Side-chain swaps in a minibinder for Trichuris phospholipase A2

An arginine stands on a helix of Trichuris phospholipase A2, with a tyrosine beside it and a tryptophan two turns along. A 65-residue minibinder is modelled with two helices against this surface. All structures and binding effects here are computed from models, not measured.

Target sequence: MRSLIKFSMVSFLLAQLCRGVPRVQFLKSTLNSAITCATNRTLDSFDGHGCWCKEKGQTGEPVDEIDNCCKYHEISINKLLNSSYCNSFQSFAFPYSVLCSKSKDGNKPICQTDFGNTCARYLCAYDVWLASCLKKYLNTLPPGFKAPCLHKANDEW

Starting binder: QDEDAFEDQQENPDQFMEQLEELFEKAEKQGNDEKFDAAFQVFLFEFLDNGEGVDVEELVDKFFQ

The predicted pose of the binder on its target:
């Protein structure tokens, strides 16, 4: 009787802890690994750039090539997270990891996913694509510069 | 400033997305996850290094013969 009660409480507590894990935090950790590998800069160094390199309020025309990388990534991730591939909690709890491969052509992030985890493969592919896109245009920005998102007045309503 | 180059660079995102979906759809039907992963890794390296796209049918045939 008492053992069954304790076992039930432990199982319930573990379920509550798993529910509380934010999806965004897992996605940002693995995304940061891909971006850092490819660009030698952190995800946070791009955060707040333009209209699309941010978590909320993404809208409008991108202000430059870096912002456009972020736009396509955001659209792709939103489409994926609303798909049948990513409806499992397991897909969000253990998405993927990154091995940073050094080569003569630069550092390349390599996707490491569990077999059968199609959601994690898509996530990593889109994250690695973003890292490559950011690397391609990295020299178009002064170090530390973040462009503002300029909205038309009628968009502020 | 290089506004025309900006627009020319945007064509690659659509091709990447379409070919990735094509690869995953065809490779998943084969039912061999080790070969799926191998094809996936080759696709990523070739697409990101090449920039012109990948022959997904040829890639699937190579790994799933």
């Amino acid at each position: 009787m008492r053992s069954l009660i304790k076992f039930s409480m432990v199982s319930f507590l573990l379920a509550q802890l798993c529910r509380g894990v934010p999806r965004v935090q897992f996605l940002k950790s693995t995304l940061n690994s891909a971006i850092t590998c490819a660009t030698n800069r952190t995800l946070d160094s791009f955060d707040g750039h333009g209209c699309w390199c941010k978590e909320k309020g993404q809208t409008g025309e991108p202000v430059d090539e870096i912002d456009n990388c972020c736009k396509y990534h955001e659209i792709s991730i939103n489409k994926l997270l609303n798909s049948s591939y990513c409806n499992s909690f397991q897909s969000f709890a253990f998405p993927y990891s990154v091995l940073c491969s050094k080569s003569k052509d630069g550092n390349k992030p390599i996707c490491q996913t569990d077999f059968g985890n199609t959601c994690a493969r898509y996530l990593c592919a889109y994250d690695v694509w973003l890292a490559s896109c950011l690397k391609k245009y990295l020299n178009t920005l002064p170090p530390g510069f973040k462009a503002p998102c300029l909205h038309k007045a009628n968009d502020e309503w | 400033q290089d506004e025309d180059a900006f627009e020319d660079q945007q064509e690659n995102p659509d091709q990447f997305m379409e070919q990735l979906e094509e690869l995953f759809e065809k490779a998943e039907k084969q039912g061999n996850d080790e070969k799926f992963d191998a094809a996936f890794q080759v696709f990523l390296f070739e697409f990101l290094d090449n920039g012109e796209g990948v022959d997904v049918e040829e890639l699937v045939d190579k790994f799933f013969q």

Each mutant is compared with the parent sequence, the best design so far. Swapped residues belong to the binder, and the residues they touch belong to the target.

1. Q: P13 in the first helix rests on target Y72 and W129. D33 in the second touches F115, hydrogen-bonds to the G116 backbone and salt-bridges to R121. Does P13Q with D33E strengthen predicted binding? A: Yes, greatly, and this mutant becomes the parent sequence. Both positions keep their contacts, and Q13 adds a hydrogen bond to W129. Binder F6 now reaches P62, while binder Q9 hydrogen-bonds to N68 and the E65 backbone. Removing proline may settle the helix, but neither swap can be credited alone.

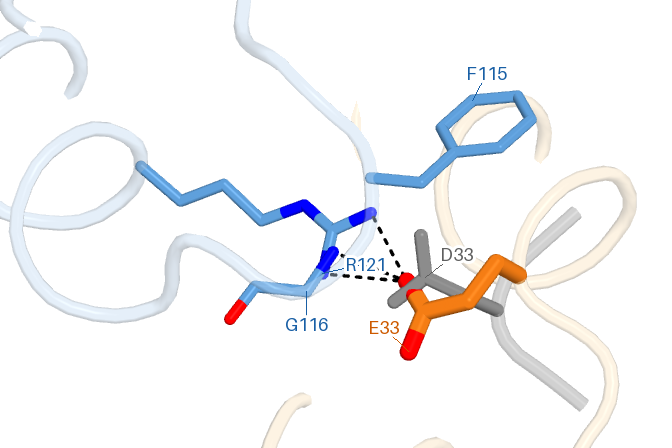
D33E beside target F115, G116 and R121, with the old side chain gray, the new one orange and target residues blue. Dashes in these pictures mark polar contacts in a single prediction; the text counts only contacts that most of the models share.

2. Q: F24 in the first helix lies against target R121 and Y122. How does predicted binding shift, if at all, with F24Y? A: It shifts downward. Y24 adds contact with T118, but binder L20 loses A125 and Y126. Accommodating the hydroxyl may disturb the neighboring packing.

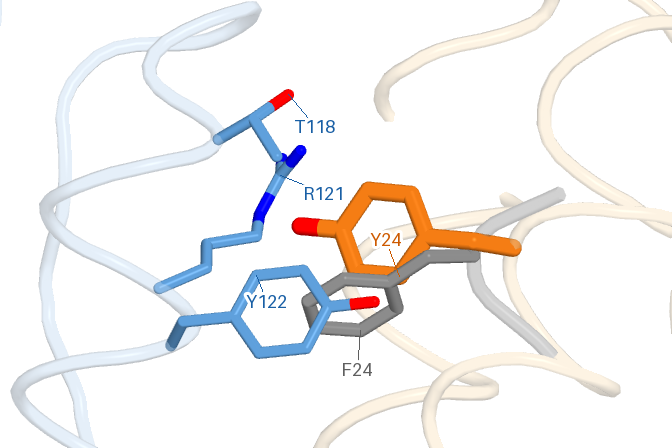
F24Y with target T118, R121 and Y122.

3. Q: M17 in the first helix meets target S76, K79 and Y126, while E34 in the second grazes F115. How do M17N and E34F alter the modelled interaction? A: They leave it about the same. N17 keeps only Y126, now with a hydrogen bond that may offset the lost packing. F34 still just brushes F115.

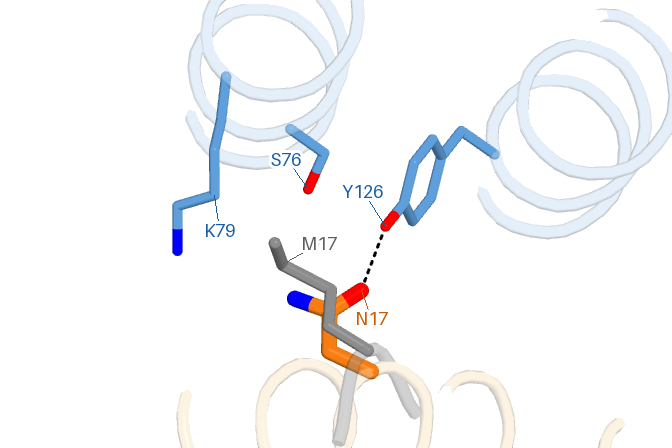
M17N with target S76, K79 and Y126.

4. Q: D37 in the second helix now sits against target F115. Is D37M predicted to be beneficial, detrimental or neutral? A: Strongly detrimental. M37 leans on R121 instead. Losing a negative charge near that arginine, its salt-bridge partner in the starting design, may be the cost.

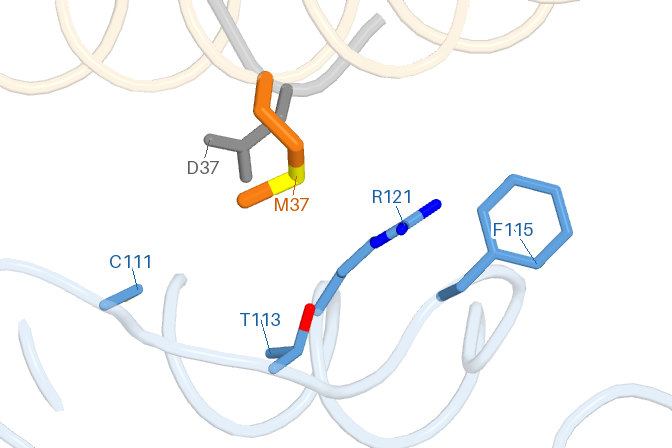
D37M with target C111, T113, F115 and R121.

5. Q: E33 touches target F115, hydrogen-bonds to the G116 backbone and pairs with R121. Does E33Y strengthen the predicted hold? A: No, it gets much weaker. Y33 lies against F115 and G116 without the hydrogen bond or salt bridge, suggesting that a ring cannot replace the carboxylate.

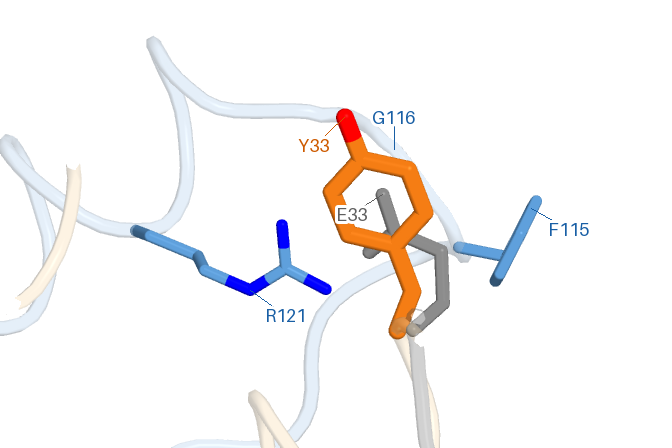
E33Y with target F115, G116 and R121.

6. Q: In the first helix, E21 contacts target Y122 and E28 skims T118. Which way, if any, does computed binding move with E21R and E28A? A: Downward. R21 hardly reaches Y122, and A28 has no lasting contact. A more positive helix may suit nearby target K79 and R121 poorly, though the swaps are not separated.

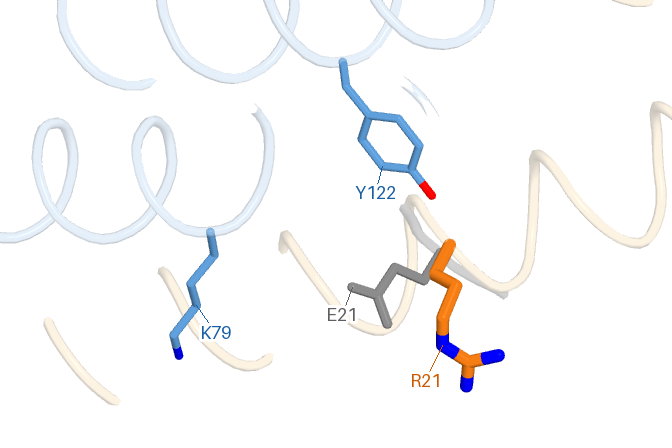
E21R with target K79 and Y122.

7. Q: F6, early in the first helix, covers target P62, D64, E65 and N68. What does F6L do to the predicted interaction? A: It changes little. L6 keeps only E65 and N68, so the ring's reach to the target loop seems dispensable.

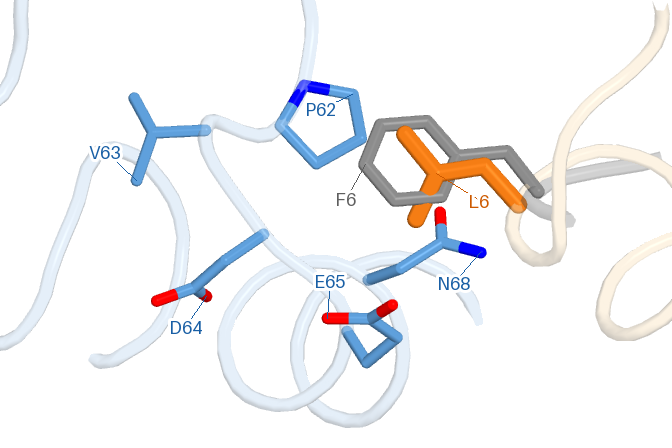
F6L with target P62, V63, D64, E65 and N68.

8. Q: Q9 in the first helix hydrogen-bonds to target N68 and the E65 backbone, and touches C133 and Y137. Which label fits the prediction for Q9I: beneficial, detrimental or neutral? A: Beneficial, and this mutant becomes the parent sequence. I9 nestles among E65, N68, C69, W129, C133 and Y137. Binder A5 gains contact with E65, and the binder's F6 backbone hydrogen-bonds to N68. Filling this largely nonpolar hollow probably outweighs glutamine's hydrogen bonds.

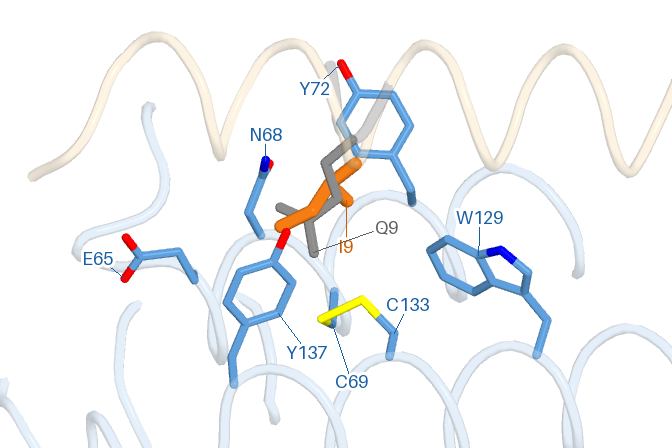
Q9I with target E65, N68, C69, Y72, W129, C133 and Y137.

9. Q: E52, in a loop, has no lasting target contact. Does E52Q tighten predicted binding? A: No, it stays roughly where it was. Binder L44 picks up V128, but Q52 also stays off the target, which probably explains the indifference.

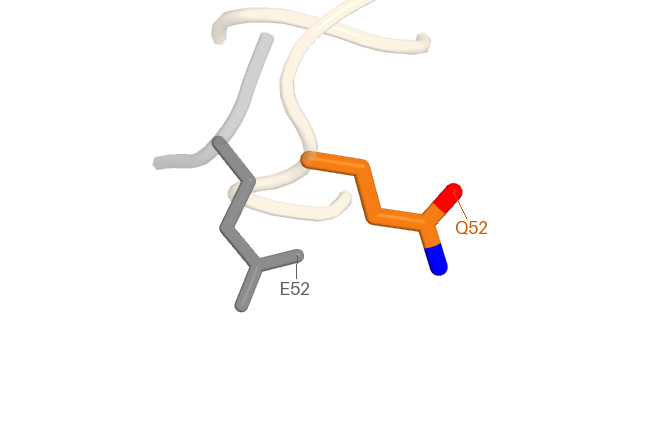
E52Q, with no target residue close enough to draw.

10. Q: F24 still rests on target R121 and Y122. Can you say how predicted binding shifts with F24I? A: It hardly shifts. I24 keeps only Y122, binder E21 loses that tyrosine, and binder E28 gains a salt bridge to R121. With F24Y, this suggests that staying nonpolar matters more here than having a ring.

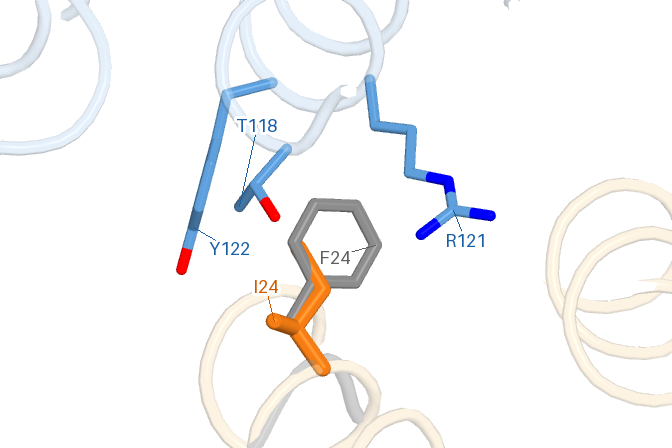
F24I with target T118, R121 and Y122.

11. Q: In the second helix, L44 touches target A125, and L48 covers V128, W129 and S132. How do L44Y and L48Q alter the modelled interaction? A: It is sharply diminished. The binder finds no reliable placement, so new contacts are unknown. Tyrosine may crowd the surface or glutamine may be too polar; either swap could be responsible.

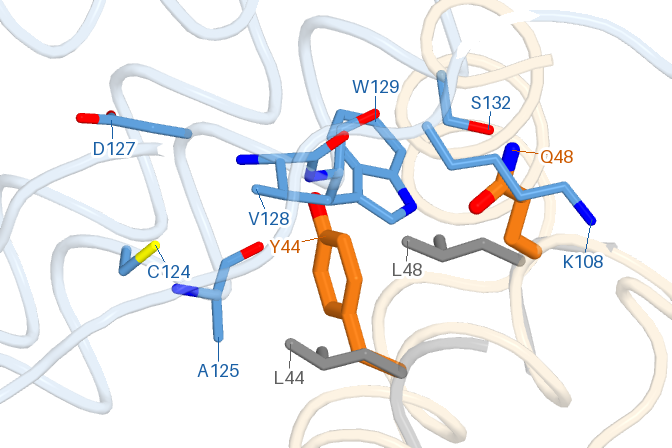
L44Y and L48Q laid onto the parent's pose, with target K108, A125, V128, W129 and S132.

12. Q: L20 in the first helix sits among target Y122, A125 and Y126. Is L20A expected to be beneficial, detrimental or neutral? A: Strongly detrimental. The model no longer docks the binder with confidence. Alanine probably leaves a cavity in the middle of the interface.

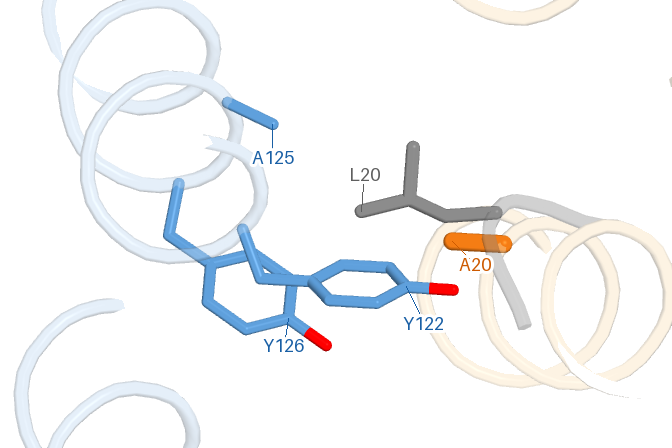
L20A with target Y122, A125 and Y126.

13. Q: Q10 in the first helix touches and hydrogen-bonds to target Y72, while F24 meets R121 and Y122. Does Q10K with F24I strengthen predicted binding? A: No, it holds about level. K10 touches Y72 without the hydrogen bond, I24 keeps only Y122, and binder E21 again loses Y122. Since F24I alone is neutral, that hydrogen bond appears expendable.

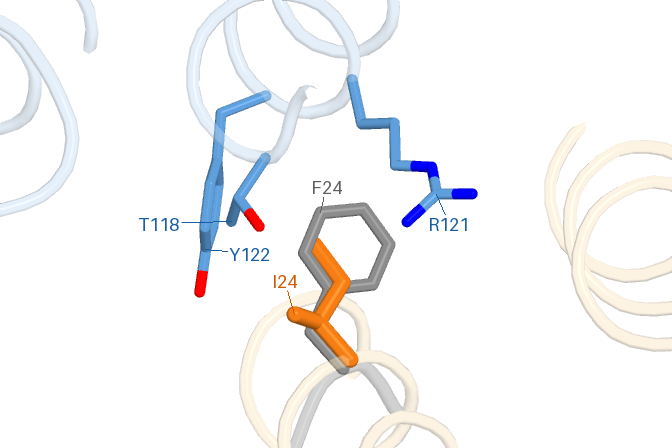
F24I with target T118, R121 and Y122.

14. Q: Q1, at the binder's tip, grazes target V63, and M17 meets S76, K79 and Y126. How, if at all, does computed binding move with Q1M and M17I? A: It barely moves. M1 settles on V63 and I17 keeps only Y126. Binder F16 loses Y126, and binder E28 loses a hydrogen bond to T118. Position 17 again seems tolerant, though both its swaps come paired with others.

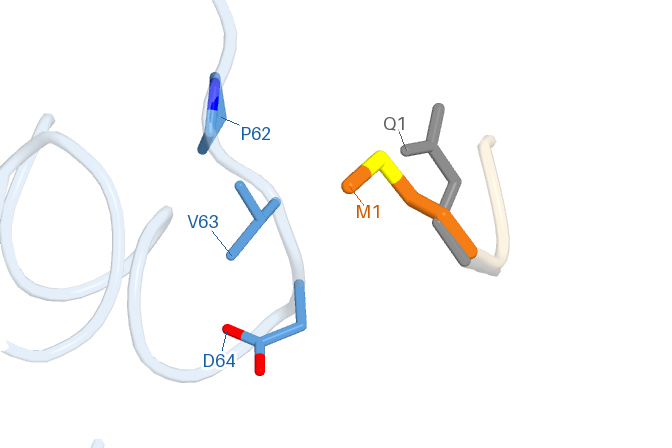
Q1M with target P62, V63 and D64.

15. Q: F40 in the second helix spans target C111, R121 and A125. What does F40L do to the predicted interaction? A: It leaves it essentially unaltered. L40 retains only R121, and the contacts do not explain why this costs so little.

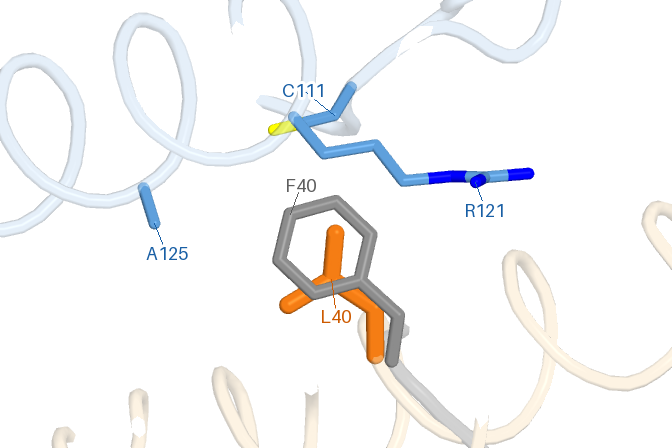
F40L with target C111, R121 and A125.

16. Q: L20 lies against target Y122, A125 and Y126. Which label fits the prediction for L20F: beneficial, detrimental or neutral? A: Detrimental, by a wide margin. F20 trades Y126 for R121. Binder F24 loses R121, and binder Q13 and E28 lose hydrogen bonds to S76 and T118, respectively. Taken with L20A, this suggests a space sized for leucine.

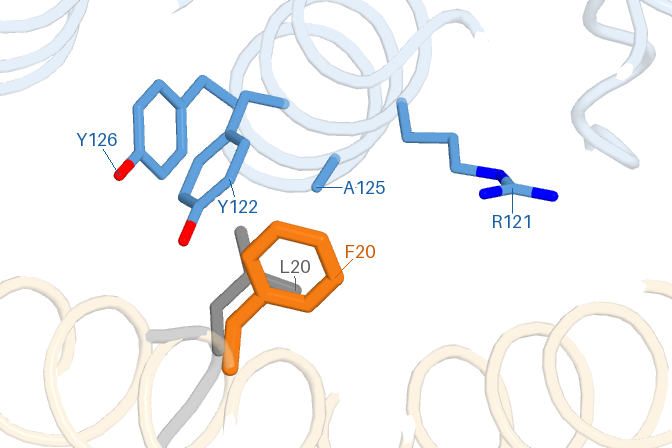
L20F with target R121, Y122, A125 and Y126.

The best design is mutant 8, carrying Q9I, P13Q and D33E. It has a confidently modelled interface and is predicted to bind far better than the start.

Final binder: QDEDAFEDIQENQDQFMEQLEELFEKAEKQGNEEKFDAAFQVFLFEFLDNGEGVDVEELVDKFFQ

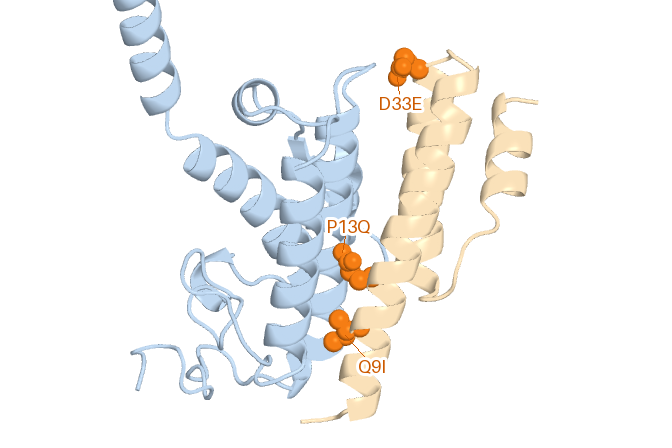
The final complex, with the target pale blue, the binder pale orange and the side chains that differ from the start as orange spheres.

The predictions favor a nonpolar strip with acidic residues near target R121. On the binder, that means leucine at 20 against target Y122, A125 and Y126, isoleucine at 9 beside target W129, C133 and Y137, and phenylalanine or isoleucine at 24. They also favor E33 paired with target R121, and aspartate at 37 nearby. Binder Q13, which arrives together with E33, and the binder's L44/L48 pair are worth keeping, though their individual shares are unresolved. Binder positions 6, 10, 17, 40 and 52 tolerate the swaps tried. The predictions argue against shrinking or enlarging L20, adding a hydroxyl at 24, putting hydrophobic side chains at 33 or 37, and removing the glutamates at 21 and 28 together.